A phenylalanine set among acidic side chains was the most distinctive residue of this site on RuvC, the bacterial crossover junction endodeoxyribonuclease that resolves Holliday junctions. Nearby, a strand and the loop after it offered a contrasting patch of lysine and arginine. A helical minibinder of 68 residues was modelled across both surfaces. All structures and effects on binding described here were computed rather than measured, and the predictions may be mistaken.

Target sequence: MTNKKKQPPSIDTQKNYRFMVGFDPSLSGTGYAVLDTFYKMPRIAEMGVVKGRTKTWPAGTPYQIKLALIQAKAKELRAKYDPIFPIVFLERGHTGPFNNDTQAVFRARGALESELVGNYIQEYPPSQVKKAITGNGSAEKEEVAEHLAEIFGISLDHFETFDVSDALGVVYTGYLEHVKKGEK

Starting binder sequence: MSEEQREKFEELLDMIKNNEGRGLVKKSIEVAKALGFTKEQKEILYSLVNDFDEESIKEFVEEVLKNQ

Predicted complex (target, then binder):
């Protein structure tokens, strides 16, 4: 059986979907961002990172606790924001199939996705997000963060870590593809 | 390492030690620029900063500077 492309769901822009949600999952830090699309230029309703290291959960904390924190954030966001756009956006955050970082990212993704039952998931590779934000699929992380800050009229100080700017980038890429493209 | 470079690096380490996030991305970019990091070295630094891993940051930066 060939891998036929699933068409993304047809999004009726007349439906009153207000919020779009994106994540950059990883055990070291899962970025999240929520766009409020009520306005012509979307606004950041919330963004942040589920840190893999905090004063409460220091280095050496079992990864199962980190997974539970990711799940708790996903539950919180789904309860807080309504109506959420049917597609939730994720960045694919690894480059190699056989390293420990790859396994950690997939564990974080699994925990996150288990809380997204009922949503479609659109995954973007980092190069696609970089190209959507800067026009250059090989852009450096600081260039992506600087462009996002300019787009949303904020300073780099608003990004706690690059996990946050990555999450904002992935949800904004989703916005460009699913909402702005439909406007012509 | 120049005095200015050391001051910027020490500020970054203080922010990591205190788990302080405001301005951390900006400071990381400043440190990478001041120390002349390559693209690959920036990627490693940013990953360690995202993890708030002070000891790994110290070890990485010291190794980069030793090889410059």
């Amino acid at each position: 059986m060939t891998n036929k492309k699933k068409q993304p769901p047809s999004i009726d822009t007349q439906k009153n979907y207000r919020f779009m949600v994106g994540f950059d999952p990883s055990l070291s830090g899962t970025g999240y961002a929520v766009l409020d699309t009520f306005y012509k230029m979307p606004r950041i309703a919330e963004m942040g990172v589920v840190k893999g290291r905090t004063k409460t959960w220091p280095a050496g904390t079992p990864y199962q606790i980190k997974l539970a924190l990711i799940q708790a954030k996903a539950k919180e966001l789904r309860a807080k924001y309504d109506p959420i756009f049917p597609i939730v956006f994720l960045e694919r955050g690894h480059t190699g199939p056989f390293n420990n970082d790859t396994q950690a990212v997939f564990r974080a993704r699994g925990a996150l996705e288990s809380e997204l039952v009922g949503n479609y998931i659109q995954e973007y590779p980092p190069s696609q997000v970089k190209k959507a934000i800067t026009g250059n699929g090989s852009a450096e992380k600081e260039e992506v963060a600087e462009h996002l800050a300019e787009i949303f009229g904020i300073s780099l100080d608003h990004f706690e870590t690059f996990d946050v700017s990555d999450a904002l980038g992935v949800v904004y890429t989703g916005y460009l593809e699913h909402v702005k493209k439909g406007e012509k | 390492m120049s005095e200015e470079q050391r001051e910027k690096f020490e500020e970054l380490l203080d922010m990591i030690k205190n788990n302080e996030g405001r301005g951390l991305v900006k400071k990381s970019i400043e440190v990478a620029k001041a120390l002349g990091f390559t693209k690959e070295q920036k990627e490693i630094l940013y990953s360690l900063v995202n993890d708030f891993d002070e000891e790994s940051i110290k070890e990485f930066v010291e190794e980069v500077l030793k090889n410059q």

At the outset, Val25 and Ile29 from the binder's second helix and Tyr46 from its third gathered around that phenylalanine, target Phe162. The third helix also passed target Glu140 and Glu142, while binder loop residues Asn19, Phe52 and Asp53 met the basic patch at target Lys51 and Arg53. A script chose the substitutions, and each trial was compared with the parent, the best design up to that point.

Trial 1 changed binder Lys42 to Glu in the third helix, where the lysine formed salt bridges with target Glu140 and Glu142. The variant came out far behind in the prediction, and no reliable complex could be modelled. The reversal probably replaced attraction with repulsion among neighbouring carboxylates.

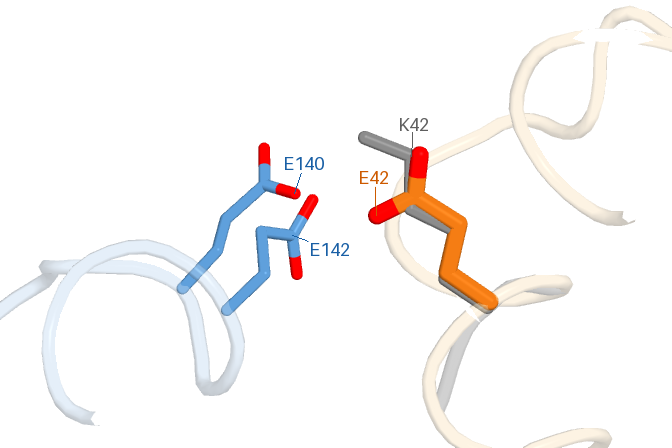
Lys42 to Glu, overlaid on the parent's pose, with the old side chain in gray, the new one in orange and target Glu140 and Glu142 in blue. Only one of the repeated predictions is pictured each time, with dashes for its possible hydrogen bonds; only those that persist from model to model count as bonds in the text.

One turn along that helix, trial 2 changed Tyr46 to Leu. The tyrosine lay against target Lys141, Glu142 and Phe162 and hydrogen-bonded to Glu142. The prediction put this variant far behind, with its placement on the target uncertain. Leucine is shorter and has neither a flat ring nor a hydroxyl, so it presumably could not serve the polar and nonpolar neighbours together.

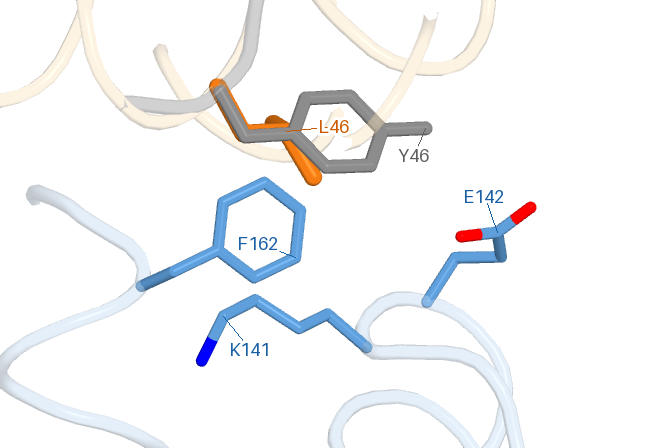
Tyr46 to Leu, overlaid on the parent's pose beside target Lys141, Glu142 and Phe162.

In trial 3 the substitution was Asn50 to Lys, further along the third helix. The asparagine hydrogen-bonded to the backbone of target Phe162 and rested against Asp163. This design also fell far behind and had no dependable binding arrangement. A short amide may have suited the close approach to the target backbone better than a long, charged chain, even with an acid nearby.

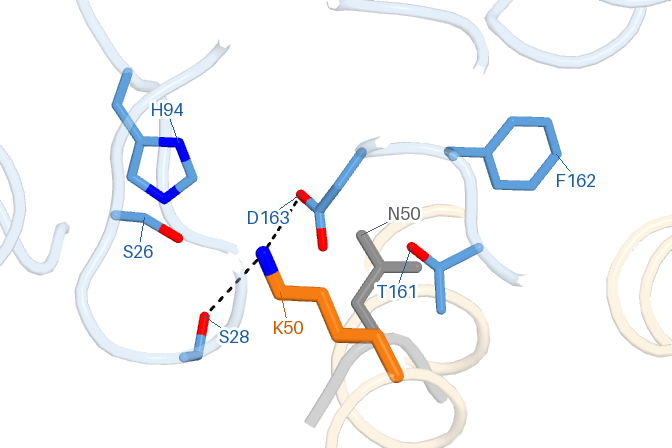
Asn50 to Lys, with target residues including Ser28, Thr161, Phe162 and Asp163.

Trial 4 changed Lys26 to Phe in the binder's second helix, at a position that only grazed target Leu156 and Asp157. It came out behind in the prediction. The new ring did settle against Leu156, but that contact perhaps failed to repay the loss of a positive charge near an acidic surface.

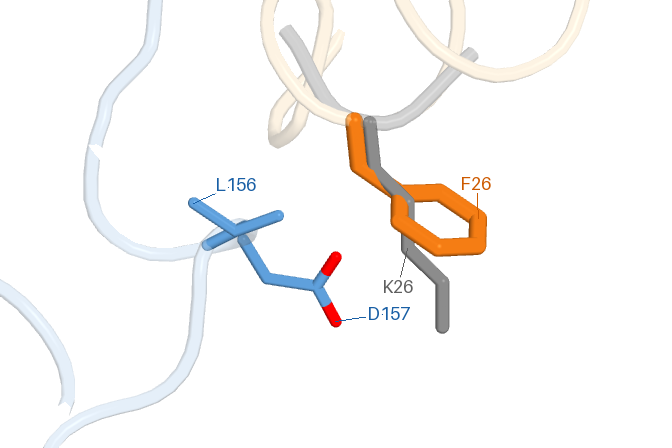
Lys26 to Phe beside target Leu156 and Asp157.

Trial 5 changed Met15 to Leu in the first helix, where the methionine had no lasting contact with the target. The variant finished about level with the parent and was not kept. Leucine made no lasting contact either, consistent with a conservative exchange away from the interface.

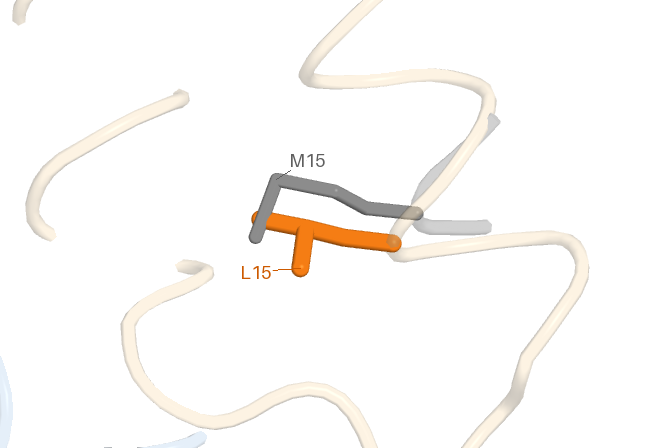
Met15 to Leu, with no target residue near enough to be drawn.

For trial 6, the substitution was Leu24 to Arg in the second helix. The leucine lightly brushed target Glu160 and Thr161. The result lay far behind the parent, without a trustworthy model of the complex. Such slight contacts did not explain the loss, although the leucine may have supported the binder's own fold.

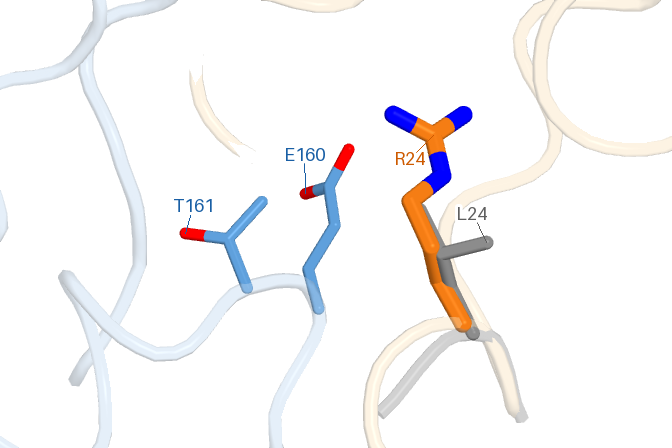
Leu24 to Arg near target Glu160 and Thr161.

Trial 7 changed Phe52 to Tyr in the loop after the third helix. The phenylalanine leaned on target Lys51 and Thr161, and its backbone hydrogen-bonded to Arg53. This variant came out ahead in the prediction and became the parent. Tyrosine retained the packing, extended it to target Arg53 and formed a hydrogen bond with Glu160, while the backbone bond to Arg53 passed to binder Asp51. The hydroxyl probably helped by reaching a polar partner without sacrificing the ring.

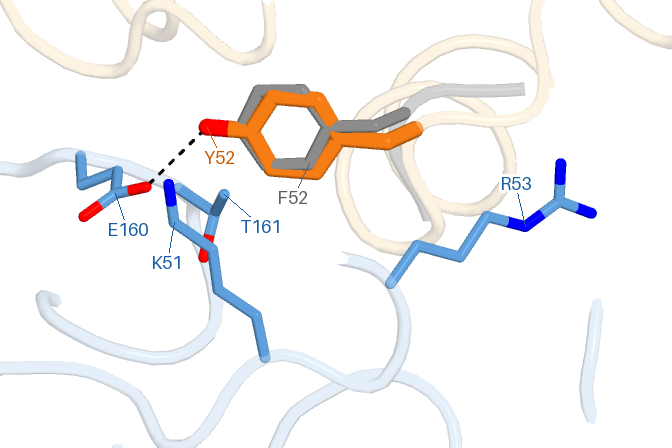
Phe52 to Tyr among target Lys51, Arg53, Glu160 and Thr161.

Trial 8 changed Lys39 to Arg in the third helix, where the lysine lay along target Glu140 and hydrogen-bonded to the backbone of Ser138. The prediction placed it ahead, and Arg39 was carried forward with Tyr52. Arginine bonded to the backbone of both target Ser138 and Ala139 and stayed against Glu140. Its broad guanidinium group, well suited to donating hydrogen bonds to carbonyls, apparently outweighed the nearby like charge of target Lys130. Elsewhere, binder Gly23 and Tyr52 gained backbone hydrogen bonds to target Asp157 and Arg53, respectively, and binder Tyr46 lost its packing against Glu142.

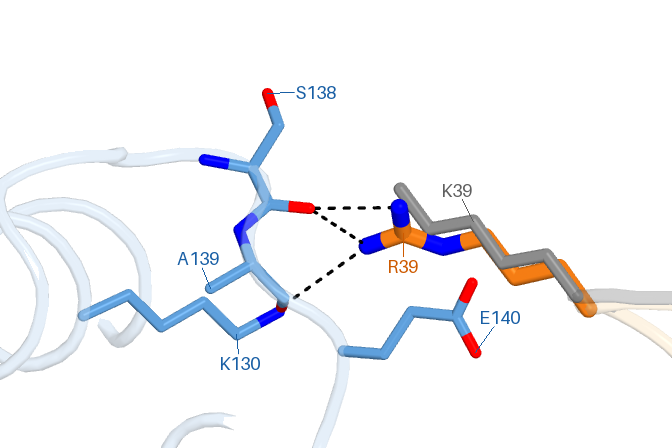
Lys39 to Arg beside target Lys130, Ser138, Ala139 and Glu140.

Trial 9 changed Arg39 to Glu, replacing the side chain that bonded to the target backbone at Ser138 and Ala139. The design dropped far behind. Glutamate could not donate those bonds, and it put a negative charge beside target Glu140. Binder Lys42 also lost its salt bridge to Glu140, and Tyr46 lost its contacts with target Lys141 and Glu142, suggesting that the disturbance spread along the helix.

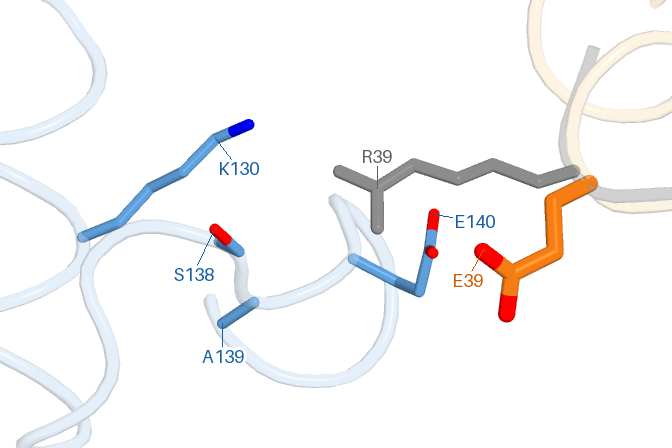
Arg39 to Glu with target Lys130 and Ser138 through Glu140.

In trial 10, Arg39 to Met replaced the same backbone-bonding residue with a neutral one. This too came out far behind in the prediction. Methionine still lay against target Glu140 but made no hydrogen bonds to the loop. Packing alone therefore seemed insufficient, and the position probably needed hydrogen-bond donors, positive charge or both.

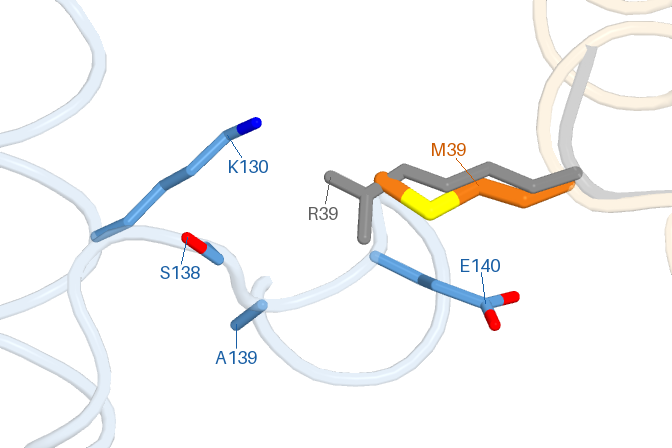
Arg39 to Met near target Lys130, Ser138, Ala139 and Glu140.

Trial 11 combined Val25 to Leu, Ile29 to Val and Asp53 to Phe. In the second helix, Val25 touched target Phe159, Thr161 and Phe162, and Ile29 touched Glu142 and Phe162. The loop residue Asp53 by now formed a salt bridge with target Arg53. Together the substitutions left the design far behind. Leu25 added contacts with target Leu156 and the Glu160 backbone, and Val29 kept its partners, but Phe53 met Arg53 without the salt bridge. Losing that charge pair was a plausible cost, though it could not be separated from the altered packing.

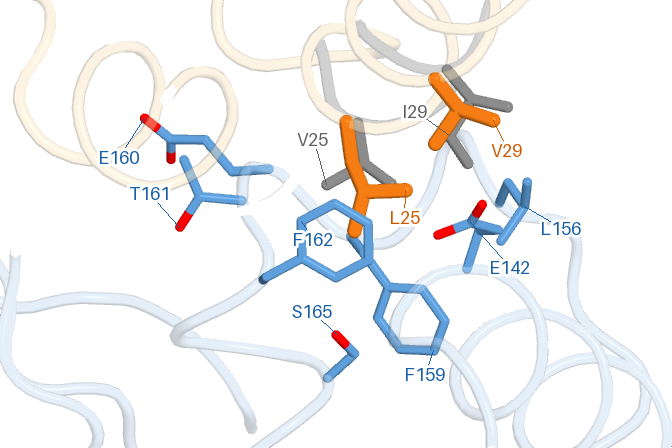
Val25 to Leu and Ile29 to Val, with target residues including Glu142, Leu156, Phe159 and Phe162.

Trial 12 brought together Arg39 to Tyr, Val49 to Gly and Tyr52 to Gln. Arg39 bonded to the target backbone at Ser138 and Ala139, Val49 in the third helix skimmed Thr161, and Tyr52 engaged Lys51, Arg53 and Glu160. The variant trailed far behind and could not be placed with confidence. Loss of the arginine, loss of the ring and a helix loosened by glycine could each have contributed.

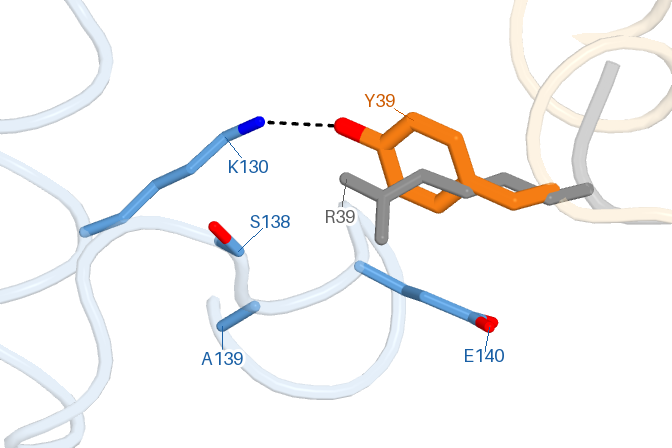
Arg39 to Tyr beside target Lys130, Ser138, Ala139 and Glu140.

Trial 13 changed binder Leu24 to Ala, at the position that brushed target Glu160 and Thr161. It came out behind in the prediction. Alanine still grazed Glu160, but binder Arg22 and Gly23 lost their contacts with target Asp157, amid other gains and losses. As with arginine here, the result suggested that leucine helped to hold the neighbouring binder loop in shape.

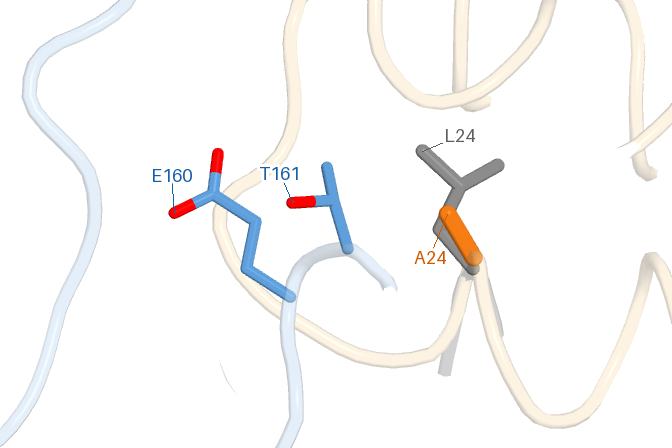
Leu24 to Ala near target Glu160 and Thr161.

In trial 14 the substitution was Asp53 to Gly, in the binder loop where the aspartate lay against target Arg53 and paired with its charge. The prediction left this design far behind. Glycine kept no consistent contact with the target. The missing salt bridge was the simplest explanation and also fitted trial 11, although a more flexible loop may have added to the cost.

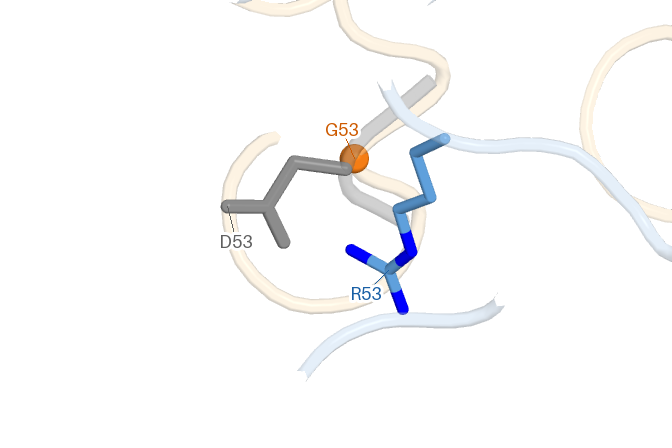
Binder Asp53 to Gly beside target Arg53.

Trial 15 combined Arg22 to Asn, Lys26 to Pro and Glu43 to Asp. The loop residue Arg22 rested on target Asp157, Lys26 only just reached Leu156 and Asp157, and Glu43 in the third helix had no regular partner. This design came out ahead, and all three substitutions entered the parent. Pro26 fitted against target Leu156 and Asp157, while Asn22 grazed Asp157 and Asp43 grazed Lys141. The backbone hydrogen bonds of binder Gly23 and Tyr52 were lost. Proline, often tolerated near the start of a helix, may have supplied a compact, rigid contact, but no substitution could be credited alone.

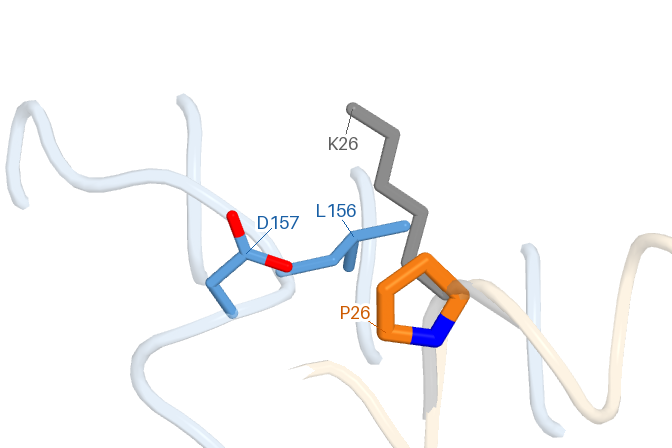
Lys26 to Pro beside target Leu156 and Asp157.

Trial 16 changed binder Val25 to Ala, shortening the side chain that sat against target Phe159, Thr161 and Phe162. The variant fell behind in the prediction. Alanine kept those neighbours and added backbone hydrogen bonds to target Phe159 and Glu160, while binder Glu20 gained a salt bridge with target Lys55. These polar additions apparently could not replace the nonpolar bulk of valine against the aromatic rings.

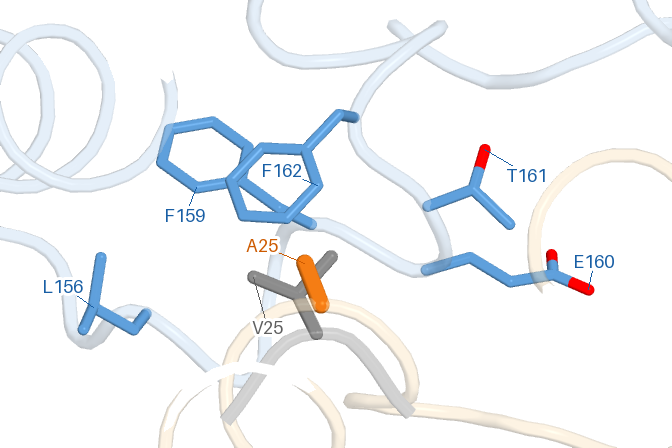
Val25 to Ala among target Leu156 and Phe159 through Phe162.

Trial 17 joined Asn19 to Arg with the reversions Pro26 to Lys and Tyr52 to Phe. The loop residue Asn19 hydrogen-bonded to target Lys51 and the Arg53 backbone, Pro26 met Leu156 and Asp157, and Tyr52 touched Lys51 and Arg53 and bonded to Glu160. The combination ended far behind, with no convincing bound position. Both reverted residues had been compatible with a modelled complex earlier, which cast suspicion on an arginine facing the basic patch, but its effect was not isolated.

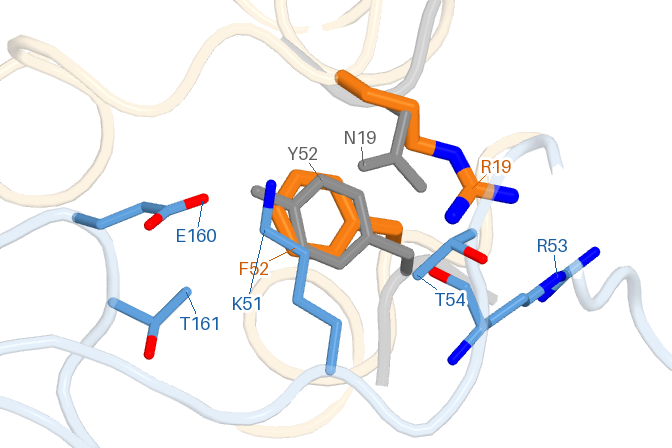
Tyr52 to Phe and Asn19 to Arg, with target Lys51, Arg53, Thr54, Glu160 and Thr161.

Trial 18 repeated Tyr46 to Leu in the current parent, where the tyrosine lay against target Lys141 and Phe162 and hydrogen-bonded to Glu142. Again it came out far behind in the prediction, and the complex was uncertain. The gains elsewhere had seemingly not made this ring and its hydroxyl dispensable.

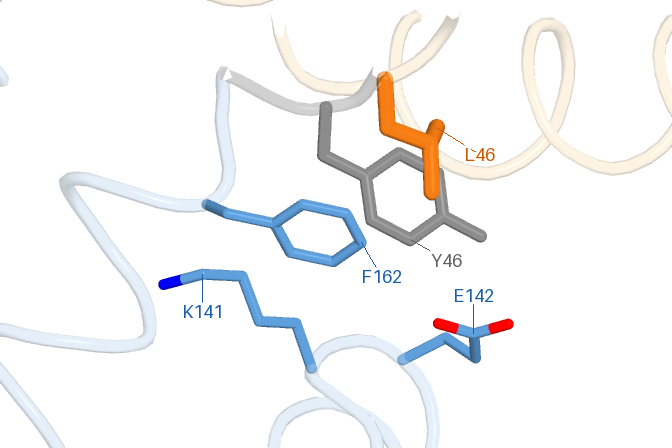
Tyr46 to Leu with target Lys141, Glu142 and Phe162.

The best design overall was that of trial 15, which differed from the start by carrying Asn22, Pro26, Arg39, Asp43 and Tyr52. It came out far ahead of the starting binder in the prediction, and its interface was modelled with confidence.

Final binder sequence: MSEEQREKFEELLDMIKNNEGNGLVPKSIEVAKALGFTREQKDILYSLVNDYDEESIKEFVEEVLKNQ

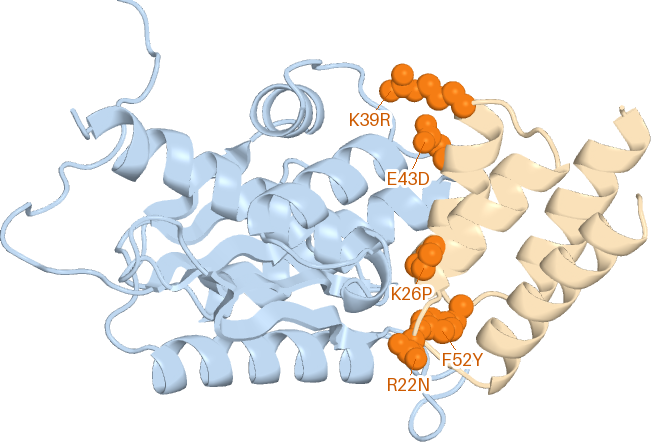
The whole final complex, with the target in pale blue, the binder in pale orange and the side chains that differ from the start as orange spheres.

The predictions favored a binder that surrounded target Phe162 with Val25, Ile29 and Tyr46 and matched the polar groups on either side. Toward the acidic surface, they favored arginine at binder position 39 to donate hydrogen bonds to the target backbone, lysine at 42 to pair with Glu140 and Glu142, an aromatic ring with a hydroxyl at 46, and a short amide at 50. Toward the basic patch, they favored tyrosine at 52, which also reached target Glu160, and a carboxylate at 53 opposite target Arg53. Binder Asn19 and Pro26 belonged to the preferred interface too, although their support came from combined substitutions. The changes to avoid were acids at 39 or 42, purely nonpolar replacements at 39 or 46, lysine at 50, phenylalanine at 26, shrinking Val25, removing the charge at 53, and replacing Leu24 with a small or charged residue, despite how little of the target it touched.